User: The target is UPF0201 protein A3K80_07350 from unclassified Candidatus Bathyarchaeota.

Target sequence: MEDVTVIVESDILPTEDESKVERAVRNIFPLIEIRLEENNGKIIKGYAKGLKILSELHNLLKRNRIRGAARSIMLRSISASGITVALNKQAAYAGHVSFTTDPNESPLGPIILTIQSPKPQEVIDWLVKPKRQEY

Starting nanobody, numbered sequentially: QVQLVESGGGLVQPGGSLRLSCAASGFTRPIDLMNWYRQVPGQGLEWVTSIFPTGSTNYADSVKGRFTVSRDNPKSTVSLQMNSLKPEDTGVYYCMALVIHRLVQEHWGQGTQVTVSS

Predicted starting complex, target first:
């Protein structure tokens, strides 16, 4: 699906090491082109098109047995702008995917993933394919 | 205040062309994605095209090859060139600016009518 747009955003708080925040983002999105913006604080932004950028996320959701939770969260997040979910930044630094549903869960703030697609259900299915039964 | 204003809609014959513009003002943060959507009679809201801050673009299959989105200047106007228009392209075209900072914010214009009719 070449018409998928992926946007990643994370604050870099004054108490954080910029390289560690960048590492957290690249652990989940290793191929994404990252930009640093400094406008009332430091912000990492990444922009890409196509599903390829989501390949490592796809693998991590599968390996960590969290595809069911991810599917539920992503389906509830669908809007005109697509799918928006928040990832725990500290988990990402450790190489793990953990969804943030409580705004107070981490004082460092989340990594925000936005996926825009005309067919967001197909993107969700690709990321977290339903568990197969013997049919 | 944040404002998006679409212009350039109108009545055109099949096979004709129109150029839409979206003027953005009052944004205090960089826009992460500029989008065109349309409301076609009898259908829901449909994504048409997006343009990245880098100038890279995405298009819906239904408009690919016929529509071109571009930036007219560094920060304030996005245009949609619509060629080879069909009756199926009739609808209200909306500009939407996506701003992402801790939360996703969608900013919508009021829309401009495009009518493609013989």
């Amino acid at each position: 699906m070449e018409d998928v747009t992926v946007i990643v955003e994370s604050d870099i708080l004054p108490t954080e090491d910029e390289s560690k925040v960048e590492r957290a983002v690249r652990n989940i999105f290793p191929l994404i082109e990252i930009r640093l913006e400094e406008n009332n604080g430091k912000i990492i932004k990444g922009y890409a098109k196509g599903l390829k950028i989501l390949s490592e996320l796809h693998n991590l959701l599968k390996r960590n047995r969290i595809r069911g939770a991810a599917r539920s969260i992503m389906l509830r997040s669908i809007s005109a702008s697509g799918i928006t979910v928040a990832l725990n930044k500290q988990a990402a630094y450790a190489g793990h995917v953990s969804f943030t549903t409580d705004p107070n869960e981490s004082p460092l703030g989340p990594i925000i993933l936005t996926i825009q697609s005309p067919k967001p259900q197909e993107v969700i299915d690709w990321l977290v394919k339903p568990k197969r039964q013997e049919y | 205040q944040v404002q998006l204003v679409e212009s350039g809609g109108g009545l055109v014959q099949p096979g004709g062309s129109l150029r839409l513009s979206c003027a953005a003002s009052g944004f205090t943060r960089p826009i992460d994605l500029m989008n065109w959507y349309r409301q076609v009679p009898g259908q829901g809201l449909e994504w048409v095209t997006s343009i990245f801050p880098t100038g890279s673009t995405n298009y819906a299959d239904s408009v690919k090859g016929r529509f071109t989105v571009s930036r007219d200047n560094p920060k304030s106007t996005v245009s949609l060139q619509m060629n080879s228009l069909k009756p199926e392209d009739t609808g209200v075209y909306y500009c939407m600016a996506l701003v992402i900072h801790r939360l996703v914010q969608e900013h919508w214009g009021q829309g401009t009518q495009v009518t493609v009719s013989s």

Expert: All structures and binding effects here are computed predictions, untested by experiment.

User: What does D32W/R102P do?

Expert: This mutant ranks far lower than the start, our baseline. In CDR1, Asp32 forms a salt bridge with target Lys45 and a hydrogen bond with Tyr47. Tryptophan removes that charge, and the nanobody docks differently, with Trp32 against target Pro103, Gly109, Pro110 and Ile112. The CDR3 proline may also contribute.

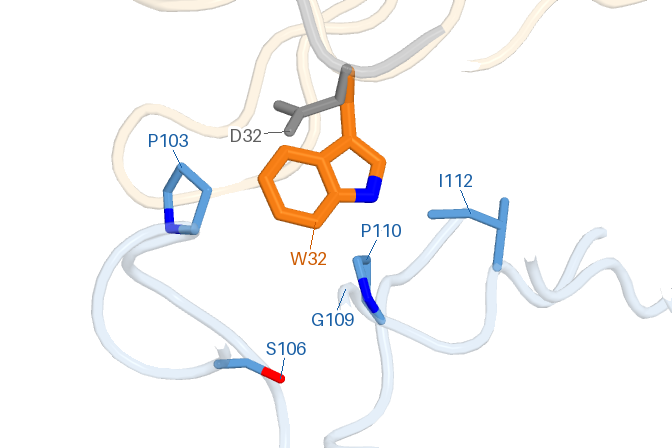
D32W near target Pro103, Pro110 and Ile112, with the old binder overlaid on the new pose (old side chain gray, new orange, target blue). Each close-up shows one of several predicted models, with close polar atoms joined by dashes; only those that persist from model to model count as bonds in the text.

User: And S56V/I100D?

Expert: It is a large predicted loss. CDR2's Ser56 only grazes the target, but CDR3's Ile100 rests against target Ile7, Glu9, Ile112 and Thr114. Aspartate there may be repelled by Glu9, though no reliable binding arrangement emerges.

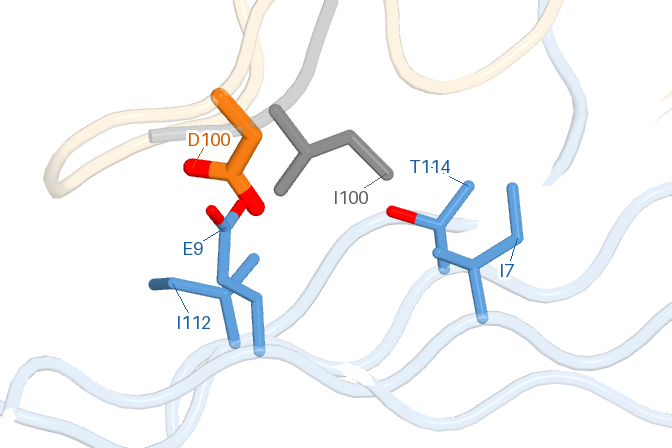
I100D with target Ile7, Glu9, Ile112 and Thr114.

User: What about I100L/R102I?

Expert: It comes out far behind in the prediction. Leucine branches differently at position 100, and position 102 loses its positive charge near target Glu9 and Asp11. Either could matter, but the docking is too uncertain to tell.

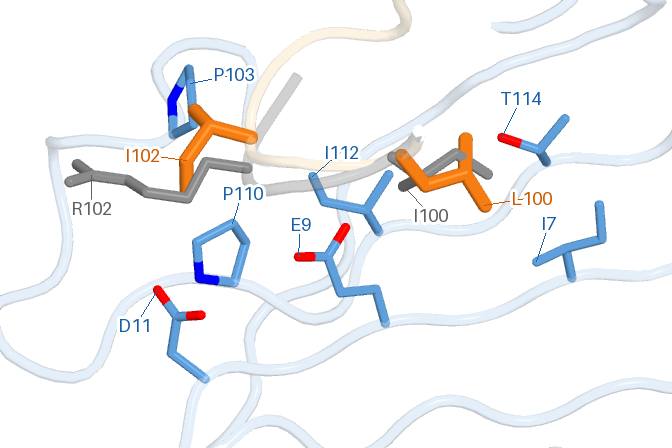
I100L/R102I with target Ile7, Glu9, Asp11 and Ile112.

User: How does D32G/N35D fare?

Expert: It is a far poorer predicted binder, with no dependable pose. Glycine cannot make Asp32's bonds to target Lys45 and Tyr47, while CDR1's Asn35, which hydrogen-bonds to target Gln116, becomes charged.

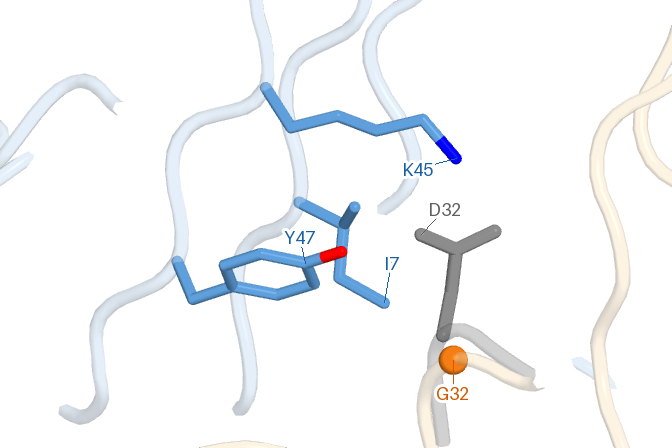
D32G overlaid on the earlier pose, with target Ile7, Lys45 and Tyr47.

User: And D32F/T54W/R102V?

Expert: This is predicted to be very damaging. The salt bridge to target Lys45 is again impossible, and a bulky ring replaces CDR2's Thr54 beside target Arg35. The nanobody cannot be placed confidently. Losing Asp32 is a recurring suspect, though never isolated.

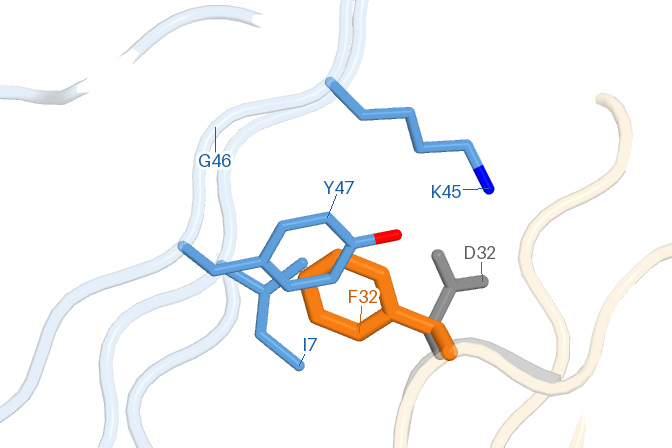
D32F overlaid on the earlier pose, with target Ile7, Lys45 and Tyr47.

User: What happens with T57A/V104A?

Expert: It ranks higher and becomes the baseline. CDR2's Ala57 keeps the hydrogen bond to target Lys49, which uses the binder's backbone, and CDR3's Ala104 still touches target Thr84. Framework Trp47 gains packing against target Gln116. Smaller side chains may let the surfaces settle together.

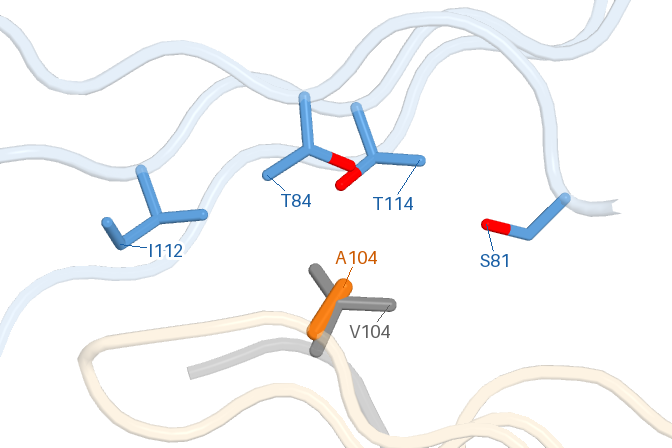
V104A with target Ser81, Thr84, Ile112 and Thr114.

User: How about R29Y/N35T?

Expert: It is predicted to be tolerated, without gain, so the baseline stays. CDR1 position 29 only brushes the target's Asn39 loop either way, and Thr35 preserves the hydrogen bond to target Gln116.

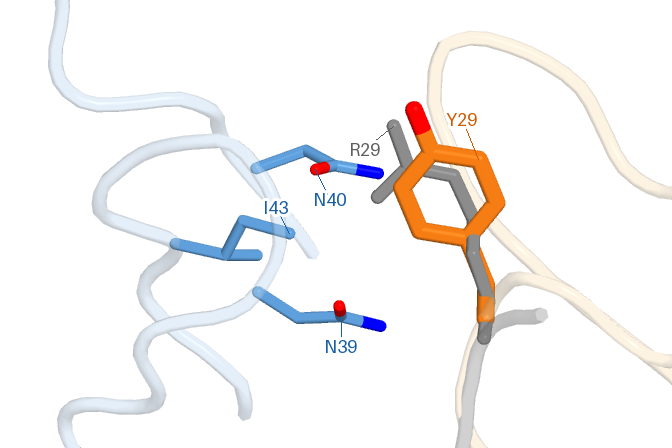
R29Y with target Asn39, Asn40 and Ile43.

User: And S56L/I100V?

Expert: It ranks about level and is not kept. Leu56 leans on target Lys49. The shorter Val100 loses target Thr114 but retains Ile7, Glu9, Ile112 and its backbone bond to Lys45. Gains and losses may cancel.

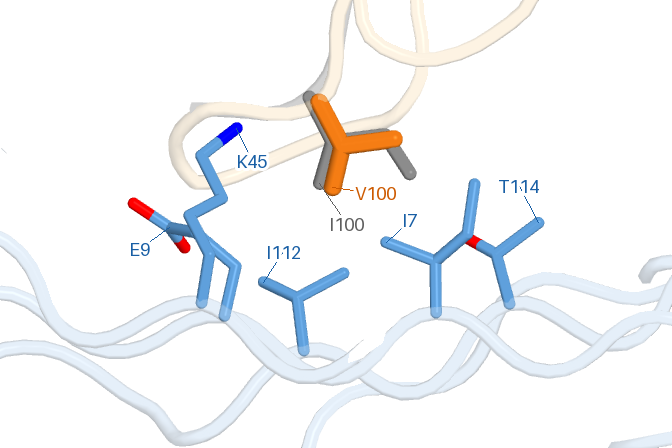
I100V with target Ile7, Glu9, Lys45, Ile112 and Thr114.

User: What does P30T/P53V do?

Expert: It is a predicted gain and the new baseline. In CDR1, Pro30 lies against target Asn39, whereas Thr30, which can donate hydrogen bonds, forms one with target Glu37. CDR2's Val53 keeps proline's contact with target Tyr47. Nearby, binder Phe52 gains target Ile7, and binder Thr54 reaches Tyr47. Either mutation could be responsible.

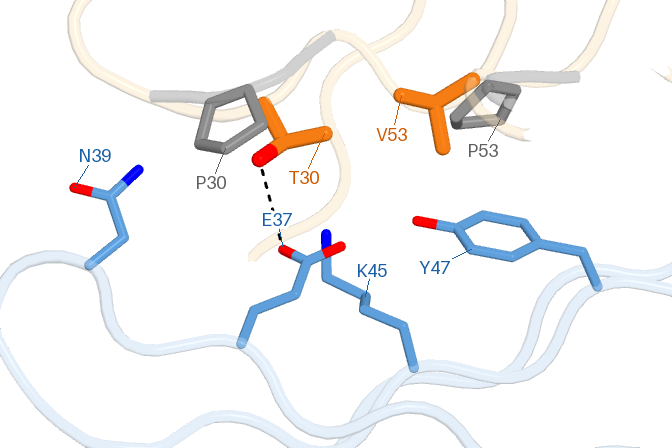
P30T/P53V with target Glu37, Asn39, Lys45 and Tyr47.

User: And T54I/L98V?

Expert: This mutant ranks far lower. Ile54 holds target Tyr47 but loses Arg35, while CDR3's Val98 still meets target Ser81. Binder Asn35 also loses its bond to target Gln116, and Phe52 leaves target Tyr47, suggesting a wider disturbance.

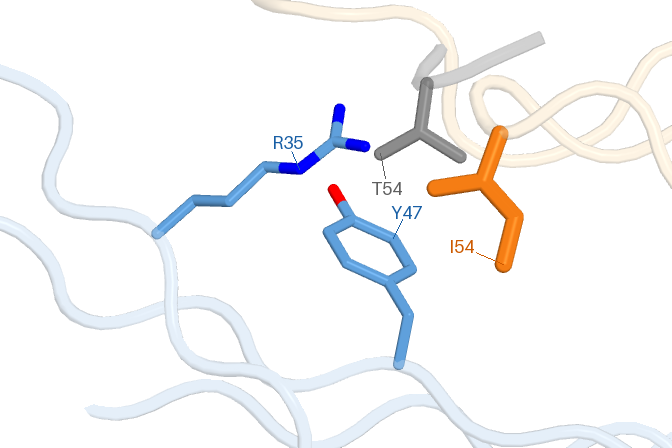
T54I with target Arg35 and Tyr47.

User: What about L98V/Q105Y?

Expert: It comes out behind in the prediction. Val98 keeps target Ser81, and CDR3 position 105 has no stable contact either way, so the contacts offer little explanation. The milder loss suggests that T54I adds to the damage in the previous mutant.

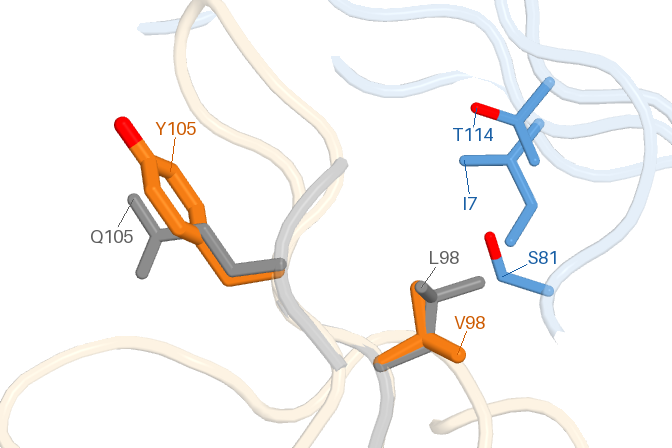
L98V/Q105Y with target Ile7, Ser81 and Thr114.

User: How does F52L/L103G/E106D fare?

Expert: It is a better predicted binder and becomes the baseline. Leu52 keeps target Thr5, Ile7 and Tyr47 but releases Ala48 and Lys49. In CDR3, position 103 stays marginal, and the shorter Asp106 loses glutamate's hydrogen bonds to target Ser79 and Ser81. Meanwhile, binder Asp32 gains target Ile7, Leu33 gains target Gln116, and Asn58 bonds to target Val4's backbone. A closer fit on the target's strands may outweigh the losses.

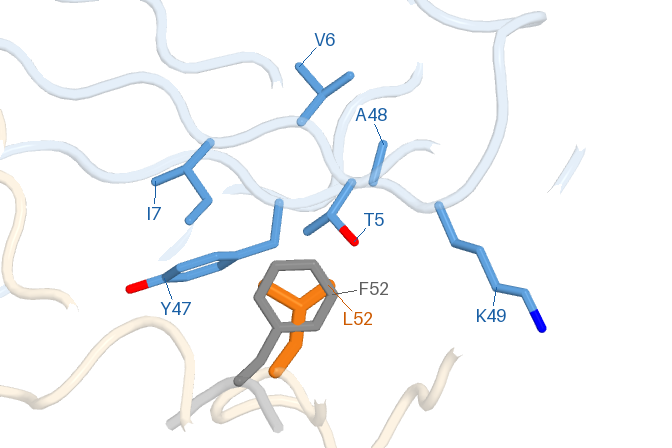
F52L with target Thr5, Ile7, Tyr47, Ala48 and Lys49.

User: And T54D/A57T/G103Y?

Expert: That is a predicted loss. Thr54 nestles against target Glu33, Arg35 and Tyr47, whereas Asp54 brings a negative charge near Glu33, probably causing repulsion. Thr57 keeps its backbone bond and Tyr103 remains peripheral, but binder Asn58 loses target Val4 and Lys49.

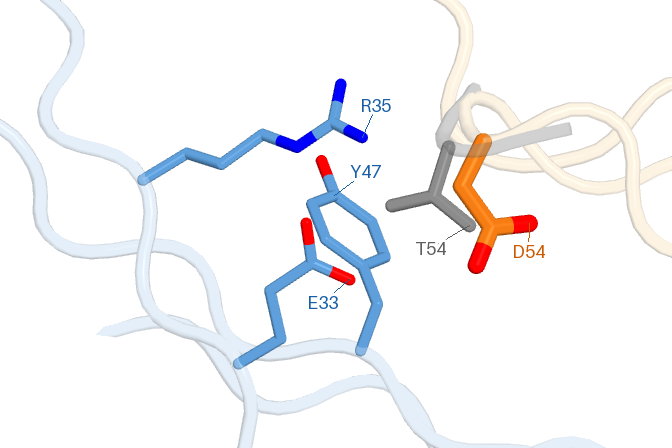
T54D with target Glu33, Arg35 and Tyr47.

User: What happens with V53L/Y59F?

Expert: It ranks lower. Val53 sits against target Tyr47, which the longer leucine only skims, suggesting a poorer shape match. Binder Asp32 and Leu33 also lose target Ile7. CDR2 position 59 hardly reaches target Asp3 with either ring.

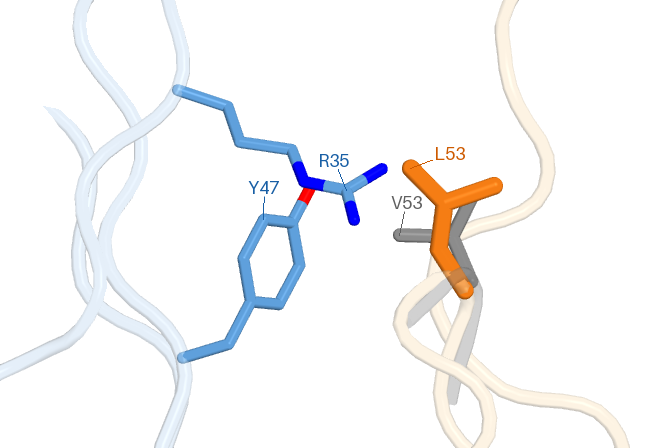
V53L with target Arg35 and Tyr47.

User: How about T28S/Y59L?

Expert: The prediction is essentially unchanged, and the baseline stays. CDR1 position 28 bonds to target Asn39 through its backbone, which serine preserves, and Leu59 remains at the fringe near target Asp3.

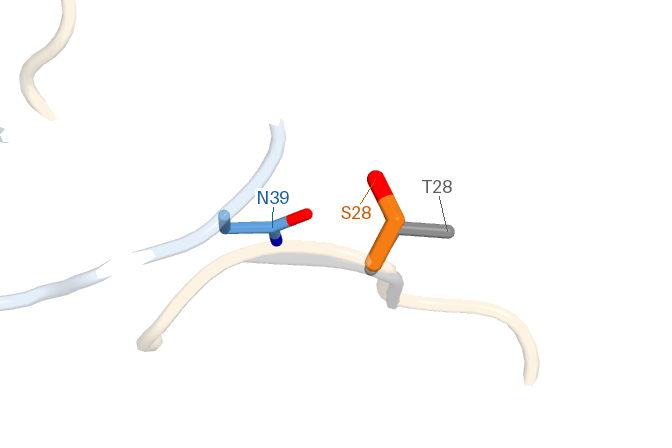
T28S with target Asn39.

User: And T54I/L98D/R102K?

Expert: It is predicted to be very damaging. Ile54 retains threonine's contacts, and Lys102 keeps arginine's backbone bond to target Glu9 and salt bridge with Asp11. Asp98 gains a hydrogen bond to target Gln116, but partly burying its charge may cost more. Binder Ile100 loses target Ile112, and Ala104 loses target Thr84.

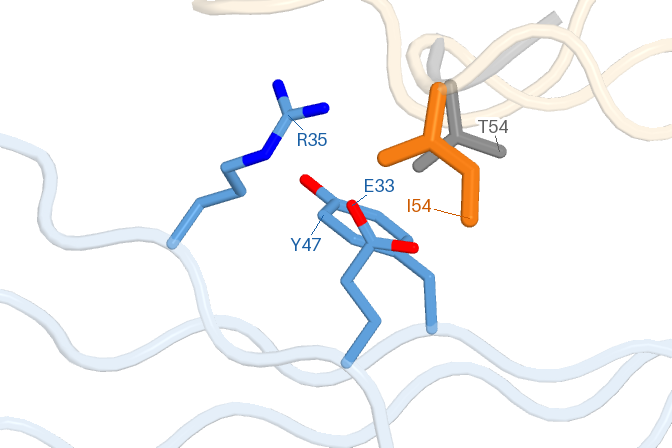
T54I with target Glu33, Arg35 and Tyr47.

User: What does T30D/I100S do?

Expert: It comes out about even in the prediction and is not kept. Asp30 trades hydrogen bonds with target Glu37 for likely repulsion, though binder Arg29 now pairs with that glutamate. Ser100 gives up isoleucine's packing but hydrogen-bonds to target Glu9, as do the backbones of binder His101 and Gly103. These polar contacts may compensate.

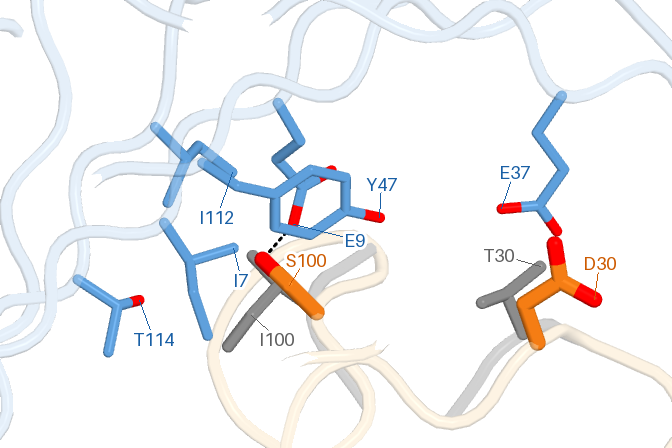
T30D/I100S with target Ile7, Glu9, Glu37 and Ile112.

User: And R29P/N58K?

Expert: It is a far poorer predicted binder. CDR2's Asn58 hydrogen-bonds to target Thr5 and the Val4 backbone while touching Asp3 and Lys49. The longer, charged lysine keeps only Lys49. Pro29 gains packing against target Glu37 and Asn39, but binder Thr28 and Thr30 lose hydrogen bonds there. Both mutations may contribute.

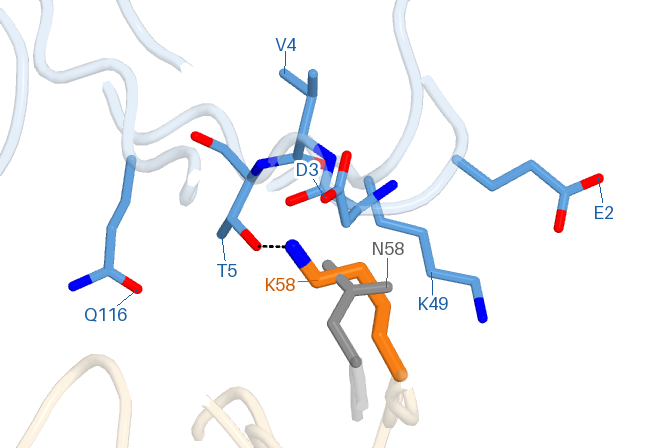
N58K with target Asp3, Val4, Thr5 and Lys49.

User: Which design ranks highest overall?

Expert: The one carrying P30T/F52L/P53V/T57A/L103G/V104A/E106D, a far better predicted binder than the start, with a confidently modelled interface.

Its sequence: QVQLVESGGGLVQPGGSLRLSCAASGFTRTIDLMNWYRQVPGQGLEWVTSILVTGSANYADSVKGRFTVSRDNPKSTVSLQMNSLKPEDTGVYYCMALVIHRGAQDHWGQGTQVTVSS

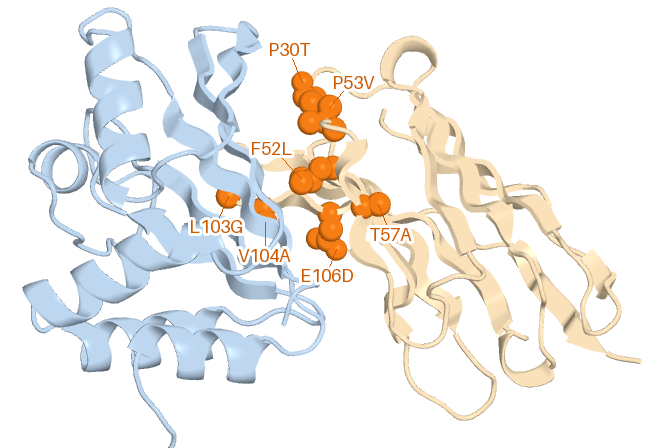
The final complex, with the target pale blue, the binder pale orange and side chains that differ from the start as orange spheres.

User: What does this target want from a binder?

Expert: The predictions favor a close fit across its strands, although mutations come in groups, so individual preferences are inferences. Medium-sized hydrophobic residues, binder Leu33, Leu52 and Val53, cover the patch formed by target Thr5, Ile7 and Tyr47. Polar partners surround them: an acid at 32 for target Lys45, asparagine at 58 for target Val4 and Thr5, threonine at 30 for target Glu37, and threonine at 54 beside target Glu33 and Arg35.

In CDR3, His101 and the positive Arg102 engage target Asp11. Position 100 can either pack, as isoleucine or valine, or hydrogen-bond to target Glu9, as serine. Small side chains suit 57, 103 and 104.

The predictions argue against replacing Asp32 or Asn58, putting aspartate at 54, 98 or 100, and using larger hydrophobic residues at 54. Even conservative changes, such as leucine at 53 or 100 and valine at 98, appear only in lower-ranking mutants, so shape seems to matter alongside chemistry.